The target was the transcriptional regulator MraZ from an Erysipelotrichia bacterium.

Target sequence: MWKGGEKSMFSGQYQHNLDAKGRIAVPAKFRNELGDIAVVTRHVDGCLSIFSQQTWDIEEKRLYSLDRNKKAVRLLIDFKLSKLYKLSFDAQGRINLPTELIEVANLEKECVFTGALDEIKLWSKEAWDNREQQIENIDMAEMIEGL

Starting antibody Fv, numbered sequentially along each chain: VH: EVQLQQSGPELVQPGASVKISCKTSGYTLKVQAIHWVKQSHGKSLEWIGGIITSNGETSYKQSFKDKATLTVDKSSSTAYMELNSLTSEDSAVYYCATAPTDYWGQGTLVTVSA VL: DILLTQSPAILSVSPGERVSFSCRASQSVDDYLHWFQQRINGSPRLLIEYASNSMSGIPSRFSGSGSGTDFTLTINSVESEDIADYYCQQSDEFPLTFGSGTKLEIK

Predicted complex (target, then binder):
Amino acid sequence: MWKGGEKSMFSGQYQHNLDAKGRIAVPAKFRNELGDIAVVTRHVDGCLSIFSQQTWDIEEKRLYSLDRNKKAVRLLIDFKLSKLYKLSFDAQGRINLPTELIEVANLEKECVFTGALDEIKLWSKEAWDNREQQIENIDMAEMIEGL
Amino acid sequence: EVQLQQSGPELVQPGASVKISCKTSGYTLKVQAIHWVKQSHGKSLEWIGGIITSNGETSYKQSFKDKATLTVDKSSSTAYMELNSLTSEDSAVYYCATAPTDYWGQGTLVTVSA
Amino acid sequence: DILLTQSPAILSVSPGERVSFSCRASQSVDDYLHWFQQRINGSPRLLIEYASNSMSGIPSRFSGSGSGTDFTLTINSVESEDIADYYCQQSDEFPLTFGSGTKLEIK
Repeated sequence: MWKGGEKSMFSGQYQHNLDAKGRIAVPAKFRNELGDIAVVTRHVDGCLSIFSQQTWDIEEKRLYSLDRNKKAVRLLIDFKLSKLYKLSFDAQGRINLPTELIEVANLEKECVFTGALDEIKLWSKEAWDNREQQIENIDMAEMIEGL
Repeated sequence: EVQLQQSGPELVQPGASVKISCKTSGYTLKVQAIHWVKQSHGKSLEWIGGIITSNGETSYKQSFKDKATLTVDKSSSTAYMELNSLTSEDSAVYYCATAPTDYWGQGTLVTVSA
Repeated sequence: DILLTQSPAILSVSPGERVSFSCRASQSVDDYLHWFQQRINGSPRLLIEYASNSMSGIPSRFSGSGSGTDFTLTINSVESEDIADYYCQQSDEFPLTFGSGTKLEIK
């Protein structure tokens, strides 16, 4: 993870709209770090995960290293890999999200991209607002003491 | 700074061809597409076409399909536009820009002398 | 082709005034509408992407609004450095198209 340096870290928040054809423009900052391919799958928090090929390769190695004799591991692999798509950008910087991904993340017209270190998260606006509200209601200093 | 450096101005005769370069530099900016835009003297901007840098796929405005040819050289991070069969109507400033056009080159003046 | 109609062609205002630039598309472009500033002898500079998202480093006096077919760029309090041509551009479908521009003049 740390060997990725600045090029493997995503940060910030950007609101963009999903259009009627299932396309969404990826913020230029993130496109510059993603490169030619966006690797997209579902995230356990109910949003989508977006990786560059490089950060996906790291996640893939991590998943491969888990003990597949455990049911939870097999469920996680099925959860992520059964809905994994490698998407190219069009000339206007958009990716075309499969309907399946839009549905599993409950994406509506208003969406939010958030950077989360080695991945980008893509949320419906409603889901992100709920997440922000949850964060505001937490005593973060107390929460992180157990780390 | 930026990032898109275009080749210098061209003074050419009618019927000639010109090839304009657009080099991305500075850092490993991963540019997915380059667009080319024409601006005639005192007039608005007109999109010529675009090229996807990873595979060279092109799209052109219909009026430029027989006029312009877009290419890329990934090893040098340089995009090119060749304009053929030049006439005085082709005299303009030509820009390259990234998608969604957030970085622009400085422009290349092409003058076609009578 | 999607026609973008900008009005008016020229805005002439005093420093400190609020101005609005209009751009109307011949069909819906959702939020794929962008605003550019071009000063004399300069390259276009992206101010607002996707109708309302200000680019980094753009003064807060600039804002954009609208969706579908009707879009507005607003400068809340015009400064002398804002003298320029302003263009809208759509990126919904090819061919990409630009409006004819509005020239901002300061009295």

All structures and binding effects described here were computed, and none was measured.

## Heavy D102A

We begin in CDR-H3, where heavy D102A trimmed an acidic side chain to a methyl group. The starting antibody had no reliably modelled position on the target, so Asp102 had no contacts to speak of. Predicted binding was reduced. The mutant's placement was just as uncertain, leaving no structural explanation, and the starting design remained the parent sequence.

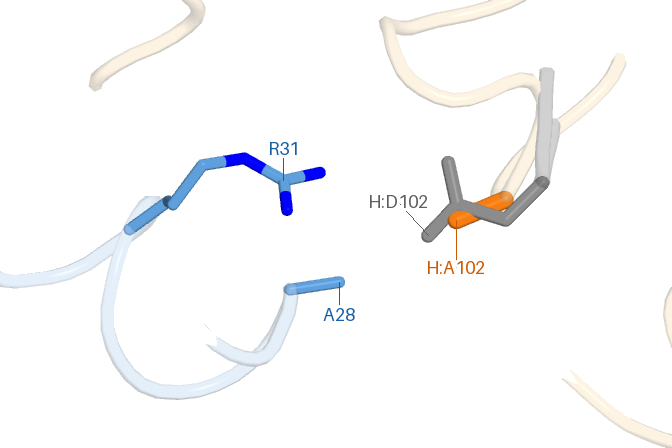
Heavy D102A with target Ala28 and Arg31; close-ups show the old side chain in gray, the new one in orange and target residues in blue. Each close-up shows one of several predicted models, with close polar atoms joined by dashes; the text counts only contacts that most of the models share.

## Light S91Q

Light S91Q put a longer polar side chain into CDR-L3, replacing a serine with no assignable partner. This mutant was a poorer predicted binder. Glutamine can reach farther for a hydrogen bond, but no dependable complex emerged to show why it fared worse, and it was dropped.

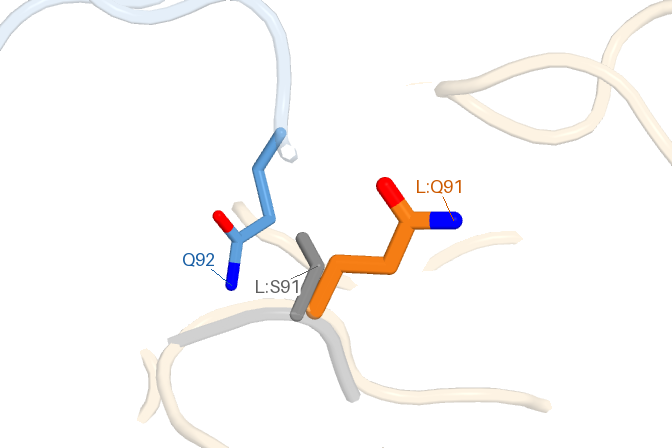
Light S91Q with target Gln92.

## Heavy K30R and S54G, light Y32D

Here heavy K30R kept a positive charge in CDR-H1, heavy S54G removed a side chain from CDR-H2, and light Y32D exchanged an aromatic ring for an acid in CDR-L1. None of the original residues had established contacts. Together the mutations reduced predicted binding. With the docking still unresolved, no single one could be blamed, and the parent sequence stood.

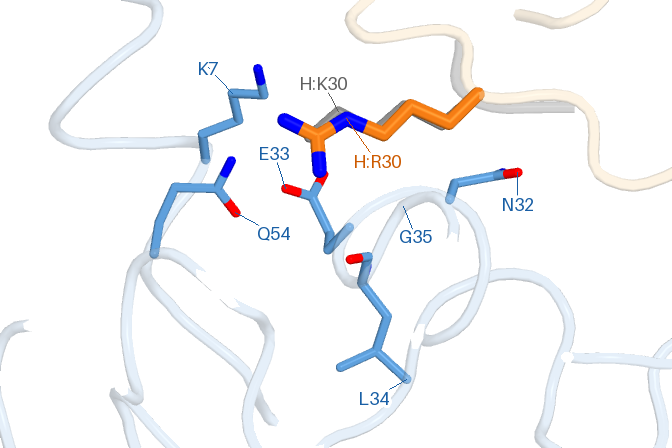
Heavy K30R with target Lys7, Asn32, Glu33, Leu34, Gly35 and Gln54.

## Heavy T28D, K30L and A33E

Heavy T28D, K30L and A33E made CDR-H1 more negative, adding two acids and replacing a lysine with a hydrophobic leucine. What the old residues touched was again unknown. The result was a poorer predicted binder, which was set aside. It too lacked a settled orientation, so the structure offered no reason.

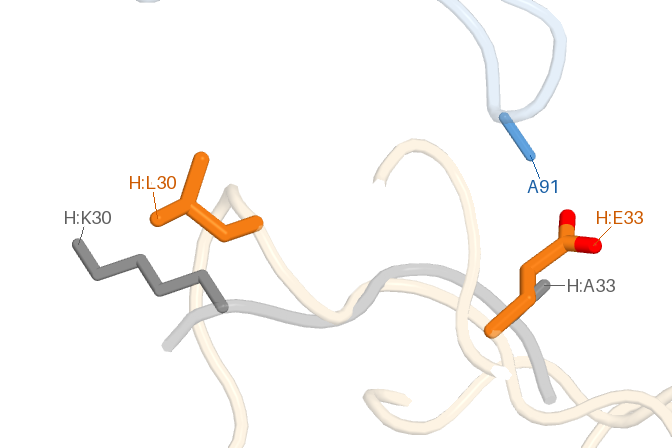
Heavy K30L and A33E with target Ala91, the old binder laid onto the new pose.

## Light Y32R

Light Y32R replaced the CDR-L1 tyrosine, which had no known partner, with a long, positively charged side chain. Predicted binding was greatly improved, and this mutant became the parent sequence.

For the first time, the antibody took up a well-defined position. Light Arg32 hydrogen-bonded to the backbone of target Asn17, in a strand. Arginine carries hydrogen-bond donors at the end of a flexible arm, which suits an exposed backbone carbonyl. That bond plausibly helped anchor the light chain, and with the complex defined, we could read contacts for the other loops too.

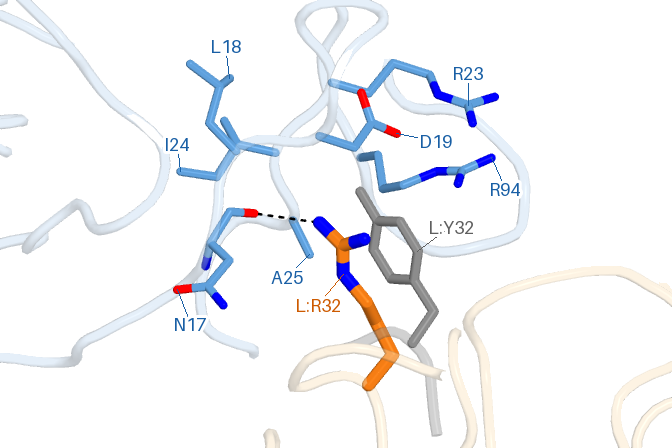
Light Y32R with target Asn17, Leu18, Asp19, Arg23, Ile24, Ala25 and Arg94.

## Light N53W

Light N53W introduced a large indole ring into CDR-L2. Asn53 had lain along the same target strand, resting against Tyr14 and hydrogen-bonding to His16 and the backbone of Gln15. The mutant was a much poorer predicted binder and was discarded. The antibody no longer docked convincingly, probably because tryptophan was too bulky to reproduce the close polar contacts of a small amide.

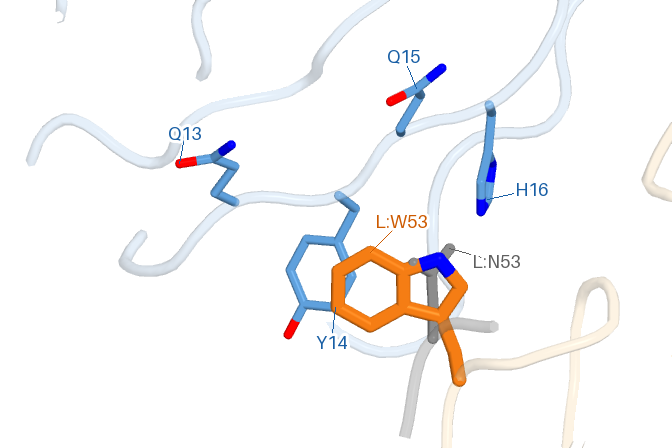
Light N53W with target Gln13, Tyr14, Gln15 and His16.

## Light N53Y

At the same position, light N53Y offered a smaller ring with a hydroxyl in place of the asparagine that met target Tyr14, Gln15 and His16. Predicted binding was sharply reduced, and the defined complex was again lost. Tyrosine can form hydrogen bonds, but its hydroxyl lies much farther from the backbone. Both aromatic mutants suggested that this site favored a compact polar residue, and Asn53 stayed.

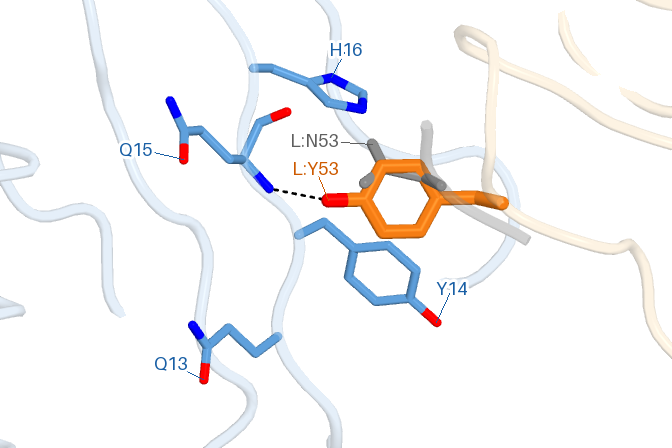
Light N53Y with target Gln13, Tyr14, Gln15 and His16.

## Heavy Q32N, A33S and S54G

This mutant combined heavy Q32N and A33S in CDR-H1 with heavy S54G in CDR-H2. Gln32 had hydrogen-bonded to the backbone of target Arg31 and Gly35 while nestling against Gly35 and Phe89. Ala33 had rested on target Ala91, and Ser54 had only grazed target Asp36.

It was a far poorer predicted binder, with no reliable placement, and was not kept. The shorter asparagine may have fallen short of the target backbone, or serine may have disturbed a small nonpolar contact, but the three effects could not be separated.

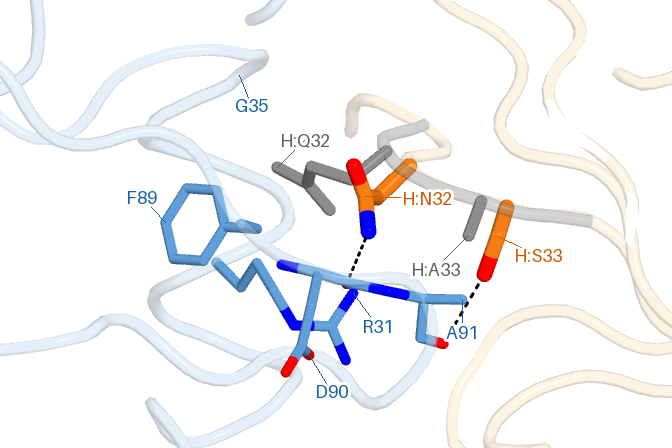
Heavy Q32N and A33S with target Arg31, Gly35, Phe89, Asp90 and Ala91.

## Light S91I

Light S91I placed a branched hydrophobic side chain in CDR-L3, where Ser91 had used its backbone to hydrogen-bond to target Gln92. Predicted binding was essentially unchanged, so the parent sequence was retained.

Ile91 made the same bond, which likely explained the tolerance, since a backbone contact need not depend on the side chain. Elsewhere, heavy Pro100 came to rest against target Gln92 and the backbone of light Asp92 bonded to it, while light Asn53 lost its bond to target His16.

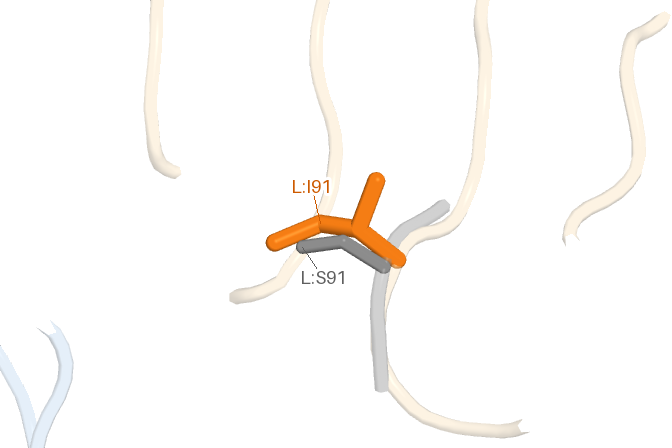
Light S91I, with no target residue close enough to be drawn.

## Heavy Q32E

Heavy Q32E swapped an amide for a carboxylate of nearly the same shape. The glutamine had bonded to the backbone of target Arg31 and Gly35 and lain against Gly35 and Phe89. Predicted binding was strongly reduced, and glutamine was kept.

The mutant had no trustworthy docked position. Glutamine can donate hydrogen bonds to backbone carbonyls, whereas charged glutamate cannot and is costly to bury. Matching the shape was apparently not enough.

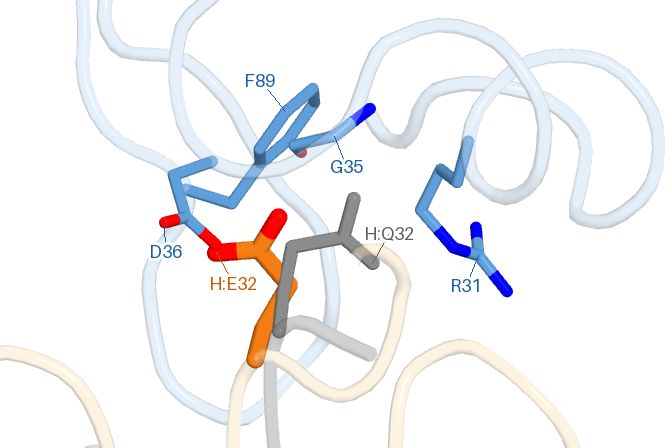
Heavy Q32E with target Arg31, Gly35, Asp36 and Phe89.

## Heavy S54T, light E49Q and F94I

Heavy S54T added a methyl group in CDR-H2, light E49Q neutralized a framework acid, and light F94I replaced a ring in CDR-L3. Ser54 had brushed target Asp36, Glu49 had hydrogen-bonded to the backbone of target Ala28, and Phe94 had leaned on target Ala91 and Gln92.

These modest-looking mutations gave a much poorer predicted binder and were abandoned. No clear complex remained. A weaker hydrogen-bond acceptor at light 49 or an awkward branched shape at light 94 might have contributed, but none of the three was tested alone.

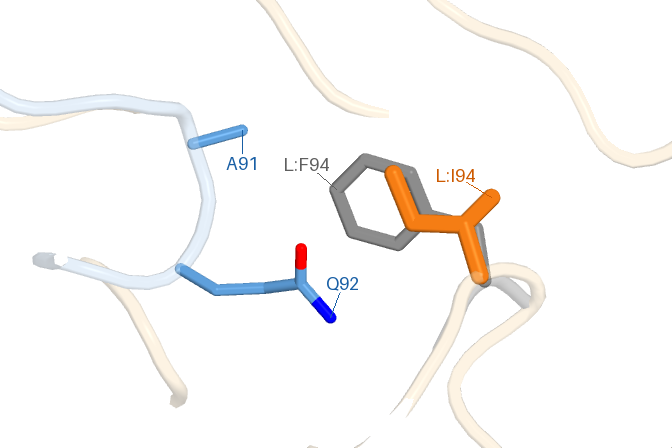
Light F94I with target Ala91 and Gln92.

## Light D31E

Light D31E lengthened an acidic CDR-L1 side chain by one methylene. Asp31 had sat against target Asn17 and hydrogen-bonded to its backbone. Predicted binding was improved, making this mutant the parent sequence.

Glu31 preserved those contacts and also lay against target His16, so the extra length probably let it cover more of the strand. Other contacts shifted too: the backbone of light Asp92 gained a bond to target Gln92, and light Asn53 gave up its bond to the backbone of target Gln15.

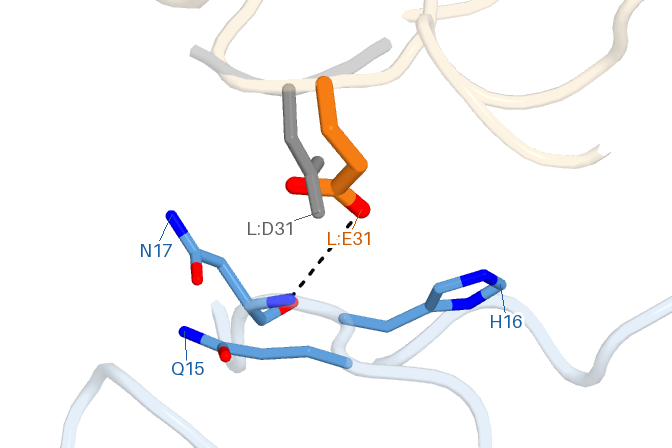
Light D31E with target Gln15, His16 and Asn17.

## Heavy D102A revisited

Heavy D102A now came up in a parent sequence with a defined complex, in which Asp102 had no persistent contact with the target. This time predicted binding was about unchanged, and the mutation was not adopted.

Ala102 just skimmed target Ala28, and neighboring heavy Tyr103 gained a hydrogen bond to target Asn32. The position seemed peripheral in this complex. The contrast with its earlier effect showed that a mutation's outcome could depend on the surrounding sequence.

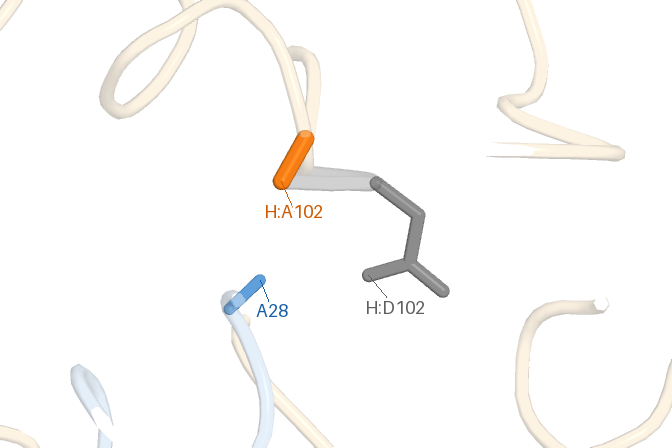
Heavy D102A with target Ala28.

## Light R32E

Light R32E reversed the charge of the CDR-L1 residue that had bonded to the backbone of target Asn17. The mutant was a far poorer predicted binder, and arginine stayed. The antibody lost its defined position, consistent with glutamate being unable to donate that hydrogen bond. Neither tyrosine nor aspartate, the latter tried alongside other mutations, had given a clear complex either, suggesting that the site wanted a long, positively charged donor.

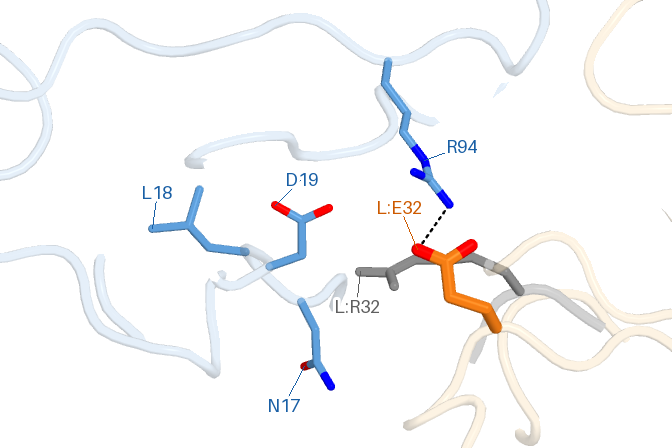
Light R32E with target Asn17, Leu18, Asp19 and Arg94.

## Heavy D102A, light V29I and F94L

Heavy D102A was joined here by light V29I in CDR-L1 and light F94L in CDR-L3. Neither Asp102 nor Val29 had held a lasting target contact, while Phe94 had rested on target Gln92. The combination was a better predicted binder and became the parent sequence.

Leu94 still lay against target Gln92, Ala102 lightly met target Ala28, and Ile29 had no consistent partner. Heavy Ala33 lost its contact with target Ala91. These contacts did not explain the gain. Since D102A alone had made little difference, the light mutations probably contributed, but neither was isolated.

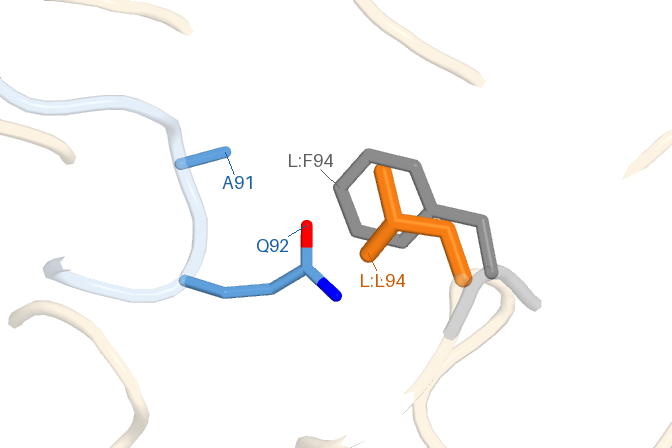
Light F94L with target Ala91 and Gln92.

## What the target favored

That mutant was the best overall, a far better predicted binder than the start, with a confidently modelled interface. It carried heavy D102A and light V29I, D31E, Y32R and F94L.

Final sequence: VH: EVQLQQSGPELVQPGASVKISCKTSGYTLKVQAIHWVKQSHGKSLEWIGGIITSNGETSYKQSFKDKATLTVDKSSSTAYMELNSLTSEDSAVYYCATAPTAYWGQGTLVTVSA VL: DILLTQSPAILSVSPGERVSFSCRASQSIDERLHWFQQRINGSPRLLIEYASNSMSGIPSRFSGSGSGTDFTLTINSVESEDIADYYCQQSDELPLTFGSGTKLEIK

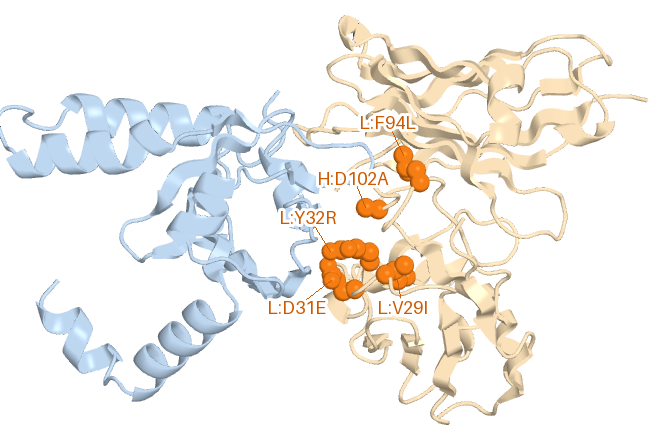
The final complex, with the target in pale blue, the binder in pale orange and side chains that differ from the start as orange spheres.

Along the target strand from Tyr14 to Asn17, the predictions favored polar side chains of suitable reach: arginine at light 32, glutamate over aspartate at light 31, and a compact asparagine at light 53. Light Asp30 added a hydrogen bond to target Asn17 and a salt bridge to target Lys109, and light Tyr50 covered target His16 and Ala25, though neither was varied.

Around the target helix, they favored a neutral glutamine at heavy 32 for the backbone of Arg31 and Gly35. Light Glu49 held target Ala28, while heavy Leu29, Lys30 and Tyr103 met target Asn32. At the target loop from Asp90 to Gln92, heavy His35, Ile52 and Pro100 and light Leu94 supplied packing, and light 91 and 92 bonded through their backbones, with serine or isoleucine tolerated at 91.

The predictions argued most clearly against aromatic bulk at light 53 and an acid at position 32 of either chain. Above all, they favored side chains able to hydrogen-bond to the target's exposed backbone.